# Shaping a nanobody against an archaeal Roadblock/LAMTOR2 protein

The starting design is a nanobody that sits across a helix and the neighbouring strands of an archaeal Roadblock/LAMTOR2 domain-containing protein. All structures and outcomes here are a model's predictions, plausible but untested by experiment.

Target sequence: MEATCMPRKKKTVQNLAAVTEPLTVETSTNDLRARLDEIKAYDSVIGYILRNSTSAAIDLKDPTKIIDYAILSSSALDASQKMSELFNLGDVKDIIVEGKDVKVLSLTVDENKISVFMEKNADCGKILKKLRVA

Starting nanobody: QVQLAESGGGLVQAGGSLRLSCAASGRTDSIKHLGWFRQAPGKERDFVAGILLDFNYPYYADSVKGRFTITRDNYKNTLYLQMDSLKPEDTAVYYCKGNILRGPYFEIYEVWGQGTLVTVSS

Predicted complex (target, then binder):
């Protein structure tokens, strides 16, 4: 007797994962928050902002800077969007603003807007790899 | 430019409640942050609660967490501070502050209201 007519792959760990985790945007948001918490633990990272249409999470090592960093985050994202529209660049992948002491990496993943604040010498490539989906 | 007007202060017994209002007028689309500060007699102005408007993100001083709640009415451009379980140490003049970002030169500045007195008697 054919022991099973079912493909092993459909009954394996992948089948279990497919049953337990639907492909939704809310799962992506919680996963991004967890990755940002790991990134914040890097010595060079000052903090992060994560937001979408329904929620925001802000975690700064110096909470007295929340207003300045929030304005910096929204201004950088708005400016990159305006530049893309003006010059027909398509979807902005990310933007890095590097100042004298601080730099901000801002990007959009699905509908989530992210800014990571860091010391000027921090490795943005490392942080981008950790935040990218796929 | 932007003007802020506070209201809703008064005298209340300890354990009571008050709701303060901060009505914003003028170029309200340029406001990035609205917040409540308070100044007790002989003290510095202290942060109480605020909201990052682009983020719809309210946050609070530790001394008021769980007792004070920020809400807003976007149609009226009004920020509310619901103050519950009031204590005598909450007695202060309460000020509304706005942080404004104006284009095209990206000017950043602060605007303060005139203040409203809250007195909490024991």

Numbering runs sequentially along each chain, not by an antibody scheme. CDR2 supplies most of the interface. Its F55 lies between the target's strand residues I49 and R51 and helix residues A70 and S74, while its Y57 covers target A56, A57 and I58. Binder D54 hydrogen bonds to target R51 and S74. Along the helix, binder L52 and Y59 meet target I66, binder H33 and N99 meet target I67, and binder K32 rests on target I71.

## Trial 1: S30->T and N56->G

Neither S30 in CDR1 nor N56 in CDR2 touches the target consistently. With both mutated, the nanobody is a much poorer predicted binder, and the starting design remains the baseline. The model cannot place the variant reliably. Contacts do not explain this, though a glycine between binder F55 and Y57 might loosen the loop that presents them.

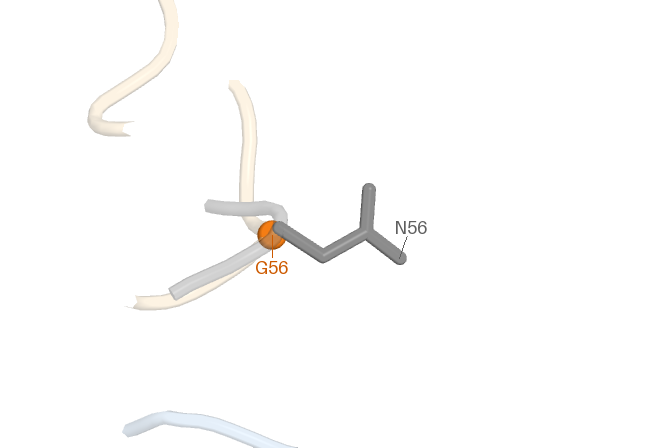
N56->G laid onto the earlier pose, with the old side chain gray and the new residue orange; target residues, blue in close-ups, are too distant to draw here. Throughout, dashed lines are the polar contacts of just the one model drawn; only those that persist from model to model count as bonds in the text.

## Trial 2: F106->G

This mutation removes a CDR3 ring that has no lasting contact with the target. The result is a better predicted binder and becomes the baseline. G106 also stays clear of the target, but binder I108 now leans on target I71. Removing the ring, or freeing the backbone, may let CDR3 settle against the helix.

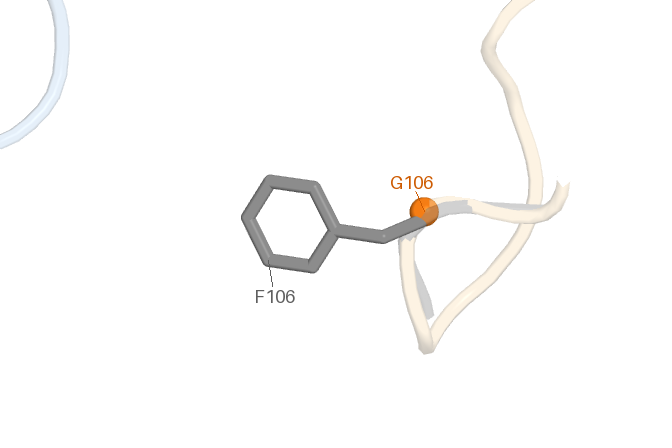
F106->G, with the old binder laid onto the new pose and no target residue near enough to draw.

## Trial 3: F55->R, Y59->K and I108->T

Binder F55 bridges strand and helix, while binder Y59 and I108 cover target I66 and I71 respectively. By the model, the triple mutant is far less likely to bind, and it is dropped. No dependable pose emerges. All three mutations put more polar groups against largely hydrophobic surface, and the arginine could also repel target R51, but their effects cannot be separated.

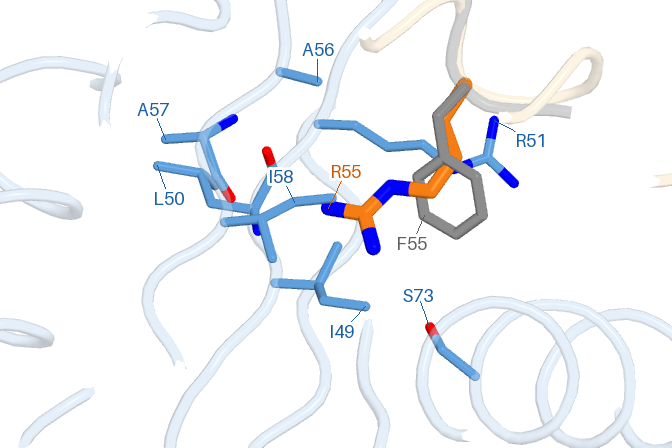
F55->R laid onto the earlier pose, among target I49, L50, R51, A56, A57, I58 and S73.

## Trial 4: K32->F, N99->D and I108->K

Binder K32 and I108 both lie against target I71, and binder N99 against target I67. Together the mutations give a better predicted binder, and all three carry forward.

The pose shifts. F32 covers target A70 and I71, while D99 only grazes target I67. K108 stays on target I71 and adds a salt bridge to target D68. In CDR2, F55 reaches target I58 and Y57 reaches target I66. A phenyl ring plausibly suits the nonpolar helix face, and lysine at 108 offers both a hydrocarbon stem and a charge near an acid, though no single mutation can take the credit.

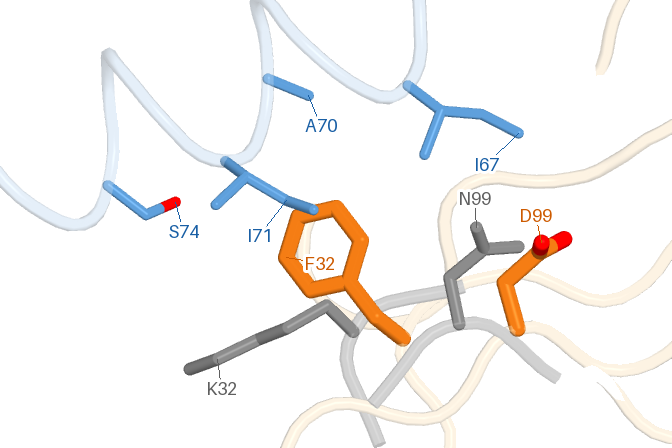
K32->F and N99->D beside target I67, A70, I71 and S74.

## Trial 5: Y57->K and D99->E

In the baseline, binder Y57 lies over target A56, A57, I58 and I66 and hydrogen bonds to the I58 backbone. Binder D99 just brushes target I67. Mutating both makes binding far less likely in the model, so the baseline holds. The variant has no well-defined placement. I suspect the loss of the broad tyrosine ring, although the longer acid at 99 may contribute.

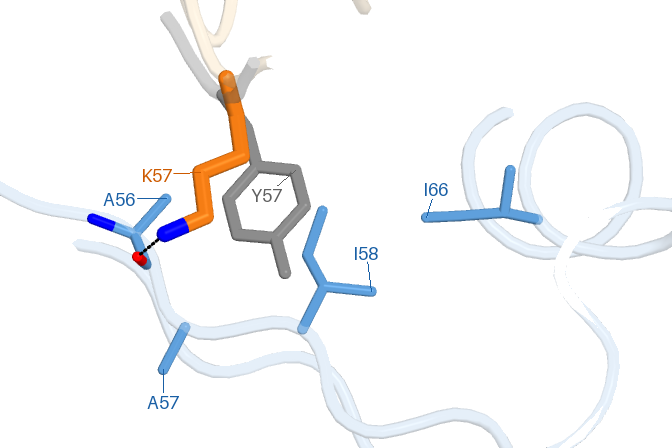
Y57->K with target A56, A57, I58 and I66.

## Trial 6: H33->V

H33 in CDR1 rests against target I67. Valine here makes a poorer predicted binder, and histidine stays. V33 still touches target I67, so a lost partner is not the explanation. Perhaps the flat imidazole fits this spot, or supports the neighbouring loops, better than a short branched side chain.

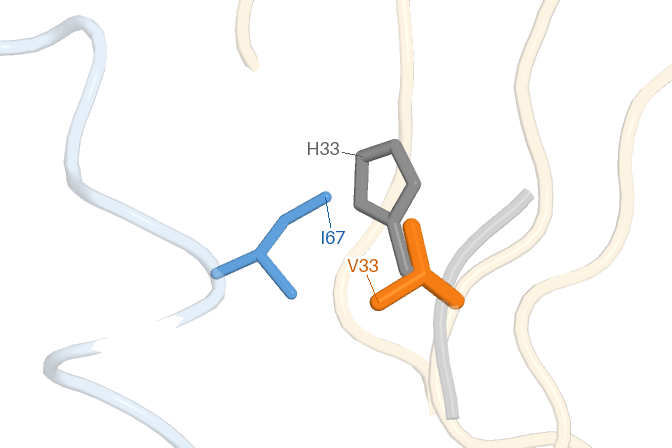
H33->V next to target I67.

## Trial 7: H33->L, Y57->W and K108->N

These mutations span all three loops: H33 on target I67, Y57 on the target strand and I66, and K108 on target D68 and I71. The variant is a much poorer predicted binder and is set aside. The model finds no convincing way to seat it. Asparagine cannot preserve the salt bridge, and the other two mutations reshape packing surfaces, so any of them could be responsible.

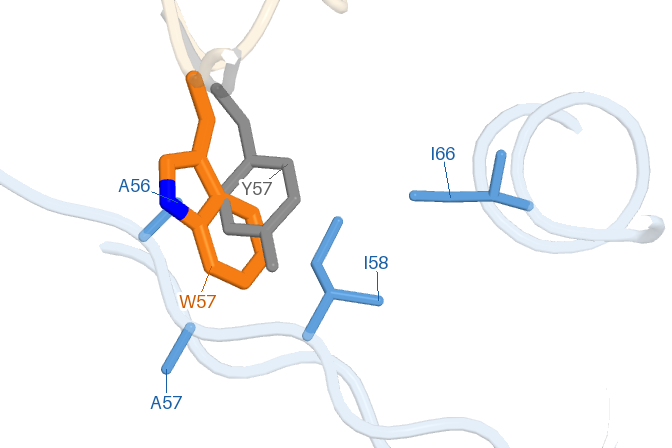
Y57->W laid onto the earlier pose, against target A56, A57, I58 and I66.

## Trial 8: F32->W, F55->Y and Y57->M

Binder F32 covers target A70 and I71, binder F55 contacts target I49, R51, I58 and A70, and binder Y57 lies along the target strand. Binding becomes far less likely, by the model, and none of the mutations is kept. The pose is too uncertain to read contacts from. Enlarging two rings while removing a third may spoil the fit, even though the surface stays broadly hydrophobic.

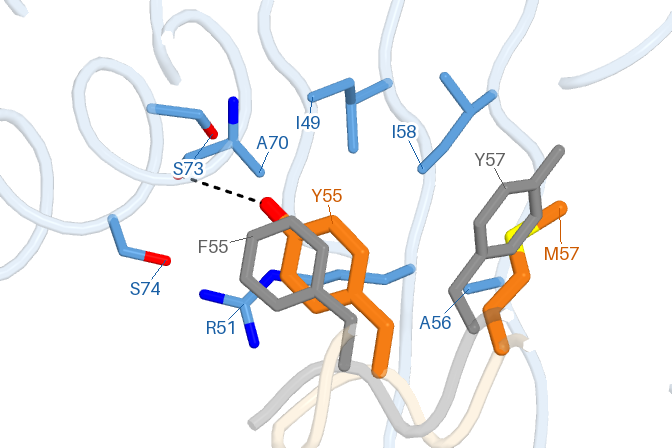
F55->Y and Y57->M among target I49, R51, A56, I58, A70, S73 and S74.

## Trial 9: F32->L and L52->D

Binder F32 and L52 share target A70, with the first also on target I71 and the second on target I66. This pair of mutations yields a much poorer predicted binder, leaving the baseline unchanged. The variant cannot be positioned with confidence. Burying a carboxylate against nonpolar side chains is the likelier cost, but the smaller residue at 32 may matter too.

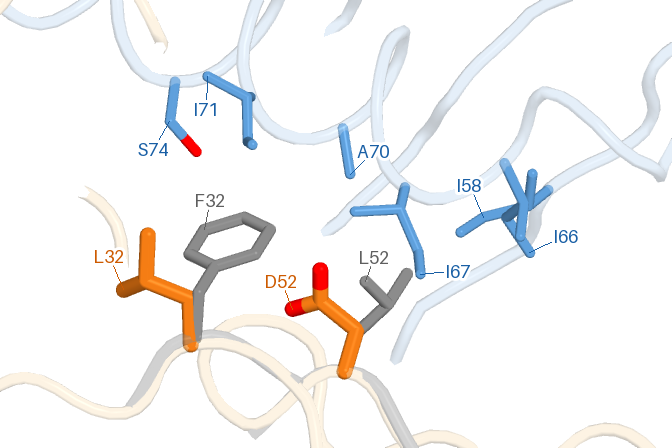
L52->D and F32->L laid onto the earlier pose, near target I58, I66, I67, A70, I71 and S74.

## Trial 10: I100->V and G106->R

Neither I100 nor G106 in CDR3 has a persistent partner on the target. The model rates the double mutant more likely to bind, and it becomes the baseline.

V100 remains out of contact, whereas R106 hydrogen bonds to target S74 and S75. Arginine can reach these hydroxyls and donate hydrogen bonds, which neither phenylalanine nor glycine can do through a side chain. That is the probable gain, although an indirect effect of V100 is possible. In this structure binder K108 keeps its contact with target I71 but no longer shows the salt bridge.

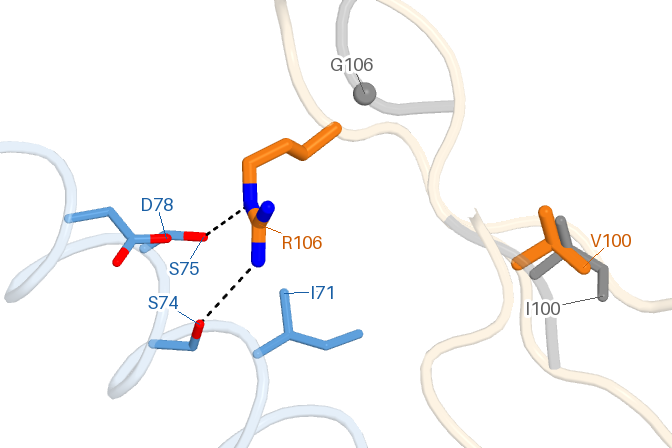
G106->R and I100->V, with target I71, S74, S75 and D78.

## Trial 11: Y57->W and Y59->F

Both binder tyrosines touch target I66, and Y57 also covers target A56, A57 and I58. The mutant is a much poorer predicted binder, so the tyrosines remain. W57 keeps those partners except target A57, and F59 touches target I66 and I67. Such modest contact changes hardly explain so large a drop. Ring shape or the missing hydroxyls may matter.

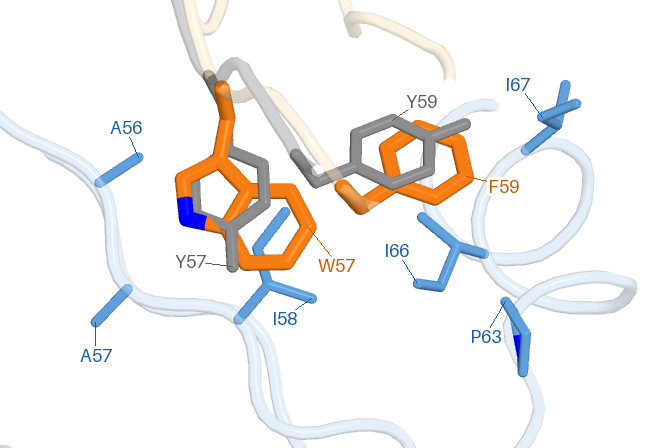
Y57->W and Y59->F with target A56, A57, I58, P63, I66 and I67.

## Trial 12: Y57->M and R106->G

Binder Y57 spans the target strand and I66, and binder R106 hydrogen bonds to target S74 and S75. With both replaced, the design is far less likely to bind, by the model, and is discarded. It has no reliable pose. Earlier baselines sit on the target with glycine at 106, which points toward the methionine, though those designs also have isoleucine at 100.

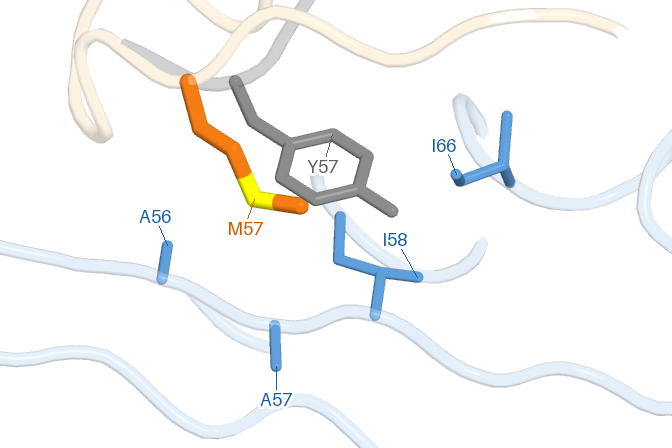
Y57->M beside target A56, A57, I58 and I66.

## Trial 13: F55->I, D99->Y and E110->G

Binder F55 now contacts target I49, R51 and A70, binder D99 rests on target I67, and binder E110 has no regular partner. The outcome is a much poorer predicted binder, and the baseline stands. I55 touches target R51 and A56 but misses I49 and A70. Y99 stays on target I67, and G110 remains uninvolved. Isoleucine seems too short to bridge strand and helix, though the CDR3 mutations could share the blame.

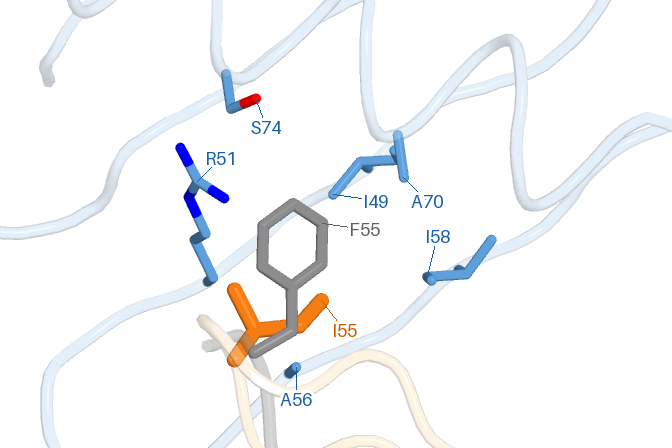
F55->I among target I49, R51, A56, I58, A70 and S74.

## Trial 14: K108->D

This mutation reverses the charge of a CDR3 residue lying on target I71. The model finds the variant less likely to bind, so lysine is retained. D108 has no stable contact and the pose shifts: binder D99 leaves target I67, and binder R106 loses its hydrogen bonds to target S74 and S75. Aspartate lacks the hydrocarbon surface that lysine or isoleucine offers, and repulsion from target D68 may help displace the loop.

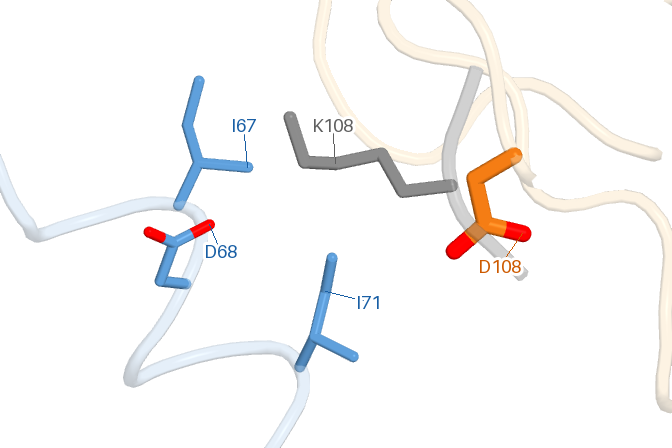
K108->D near target I67, D68 and I71.

## Trial 15: F55->Y and L101->D

Binder F55 sits among target I49, R51 and A70, while L101 in CDR3 lies on target I71. The two mutations produce a much poorer predicted binder, and neither is adopted.

In a shifted pose, Y55 keeps its old partners, adds target I58, and hydrogen bonds to target S74 and the A70 backbone. D101, however, leaves the target. Binder F32 trades target A70 for I67, binder D99 loses target I67, and binder R106 loses target S74. A charge beside the hydrophobic helix face may outweigh the new bonds, or the tyrosine may itself force the shift.

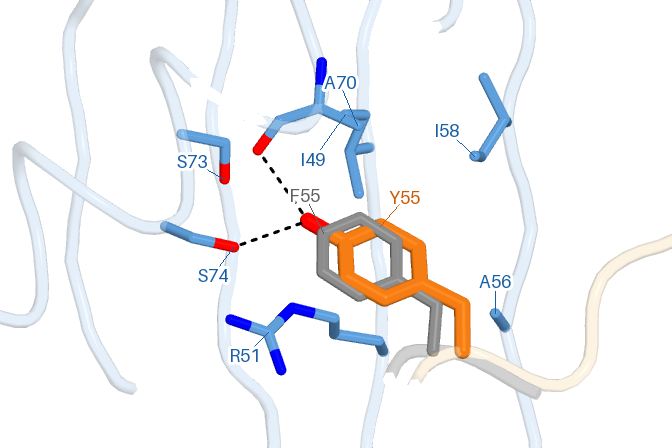
F55->Y among target I49, R51, A56, I58, A70, S73 and S74.

## The final design and what the target wants

The best design is the one from trial 10, carrying K32->F, N99->D, I100->V, F106->R and I108->K relative to the start. It is a much better predicted binder than the starting nanobody, with a confidently modelled interface.

Final nanobody: QVQLAESGGGLVQAGGSLRLSCAASGRTDSIFHLGWFRQAPGKERDFVAGILLDFNYPYYADSVKGRFTITRDNYKNTLYLQMDSLKPEDTAVYYCKGDVLRGPYREKYEVWGQGTLVTVSS

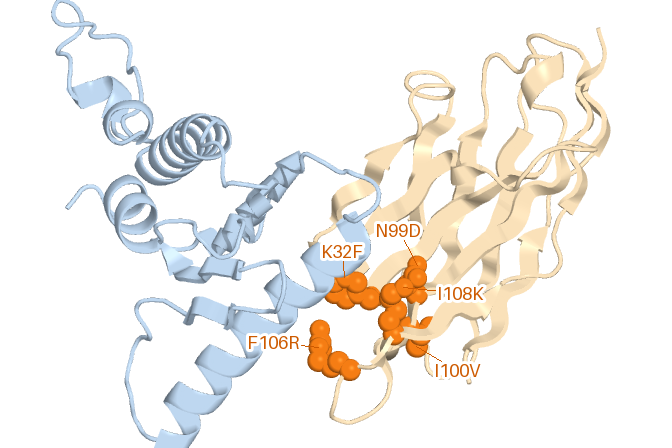
The whole final complex, with the target pale blue, the binder pale orange and side chains that differ from the start as orange spheres.

The predictions favor a binder that covers the target's hydrophobic helix face, I66, I67, A70 and I71, together with the adjoining strands. In CDR2 that means phenylalanine at 55 to bridge the two, tyrosine at 57 along the strand, and L52 and Y59 on target I66. Every variant altering these four fares much worse in the model, even with aromatic replacements, although none is mutated alone.

In CDR1, the predictions favor phenylalanine at 32 and prefer histidine to valine at 33. In CDR3, they favor L101 and the long stem of K108 against target I71, with arginine at 106 reaching target S74 and S75. They argue against an acid at binder position 108 and, less directly, at 52 and 101, although aspartate is accommodated at 99.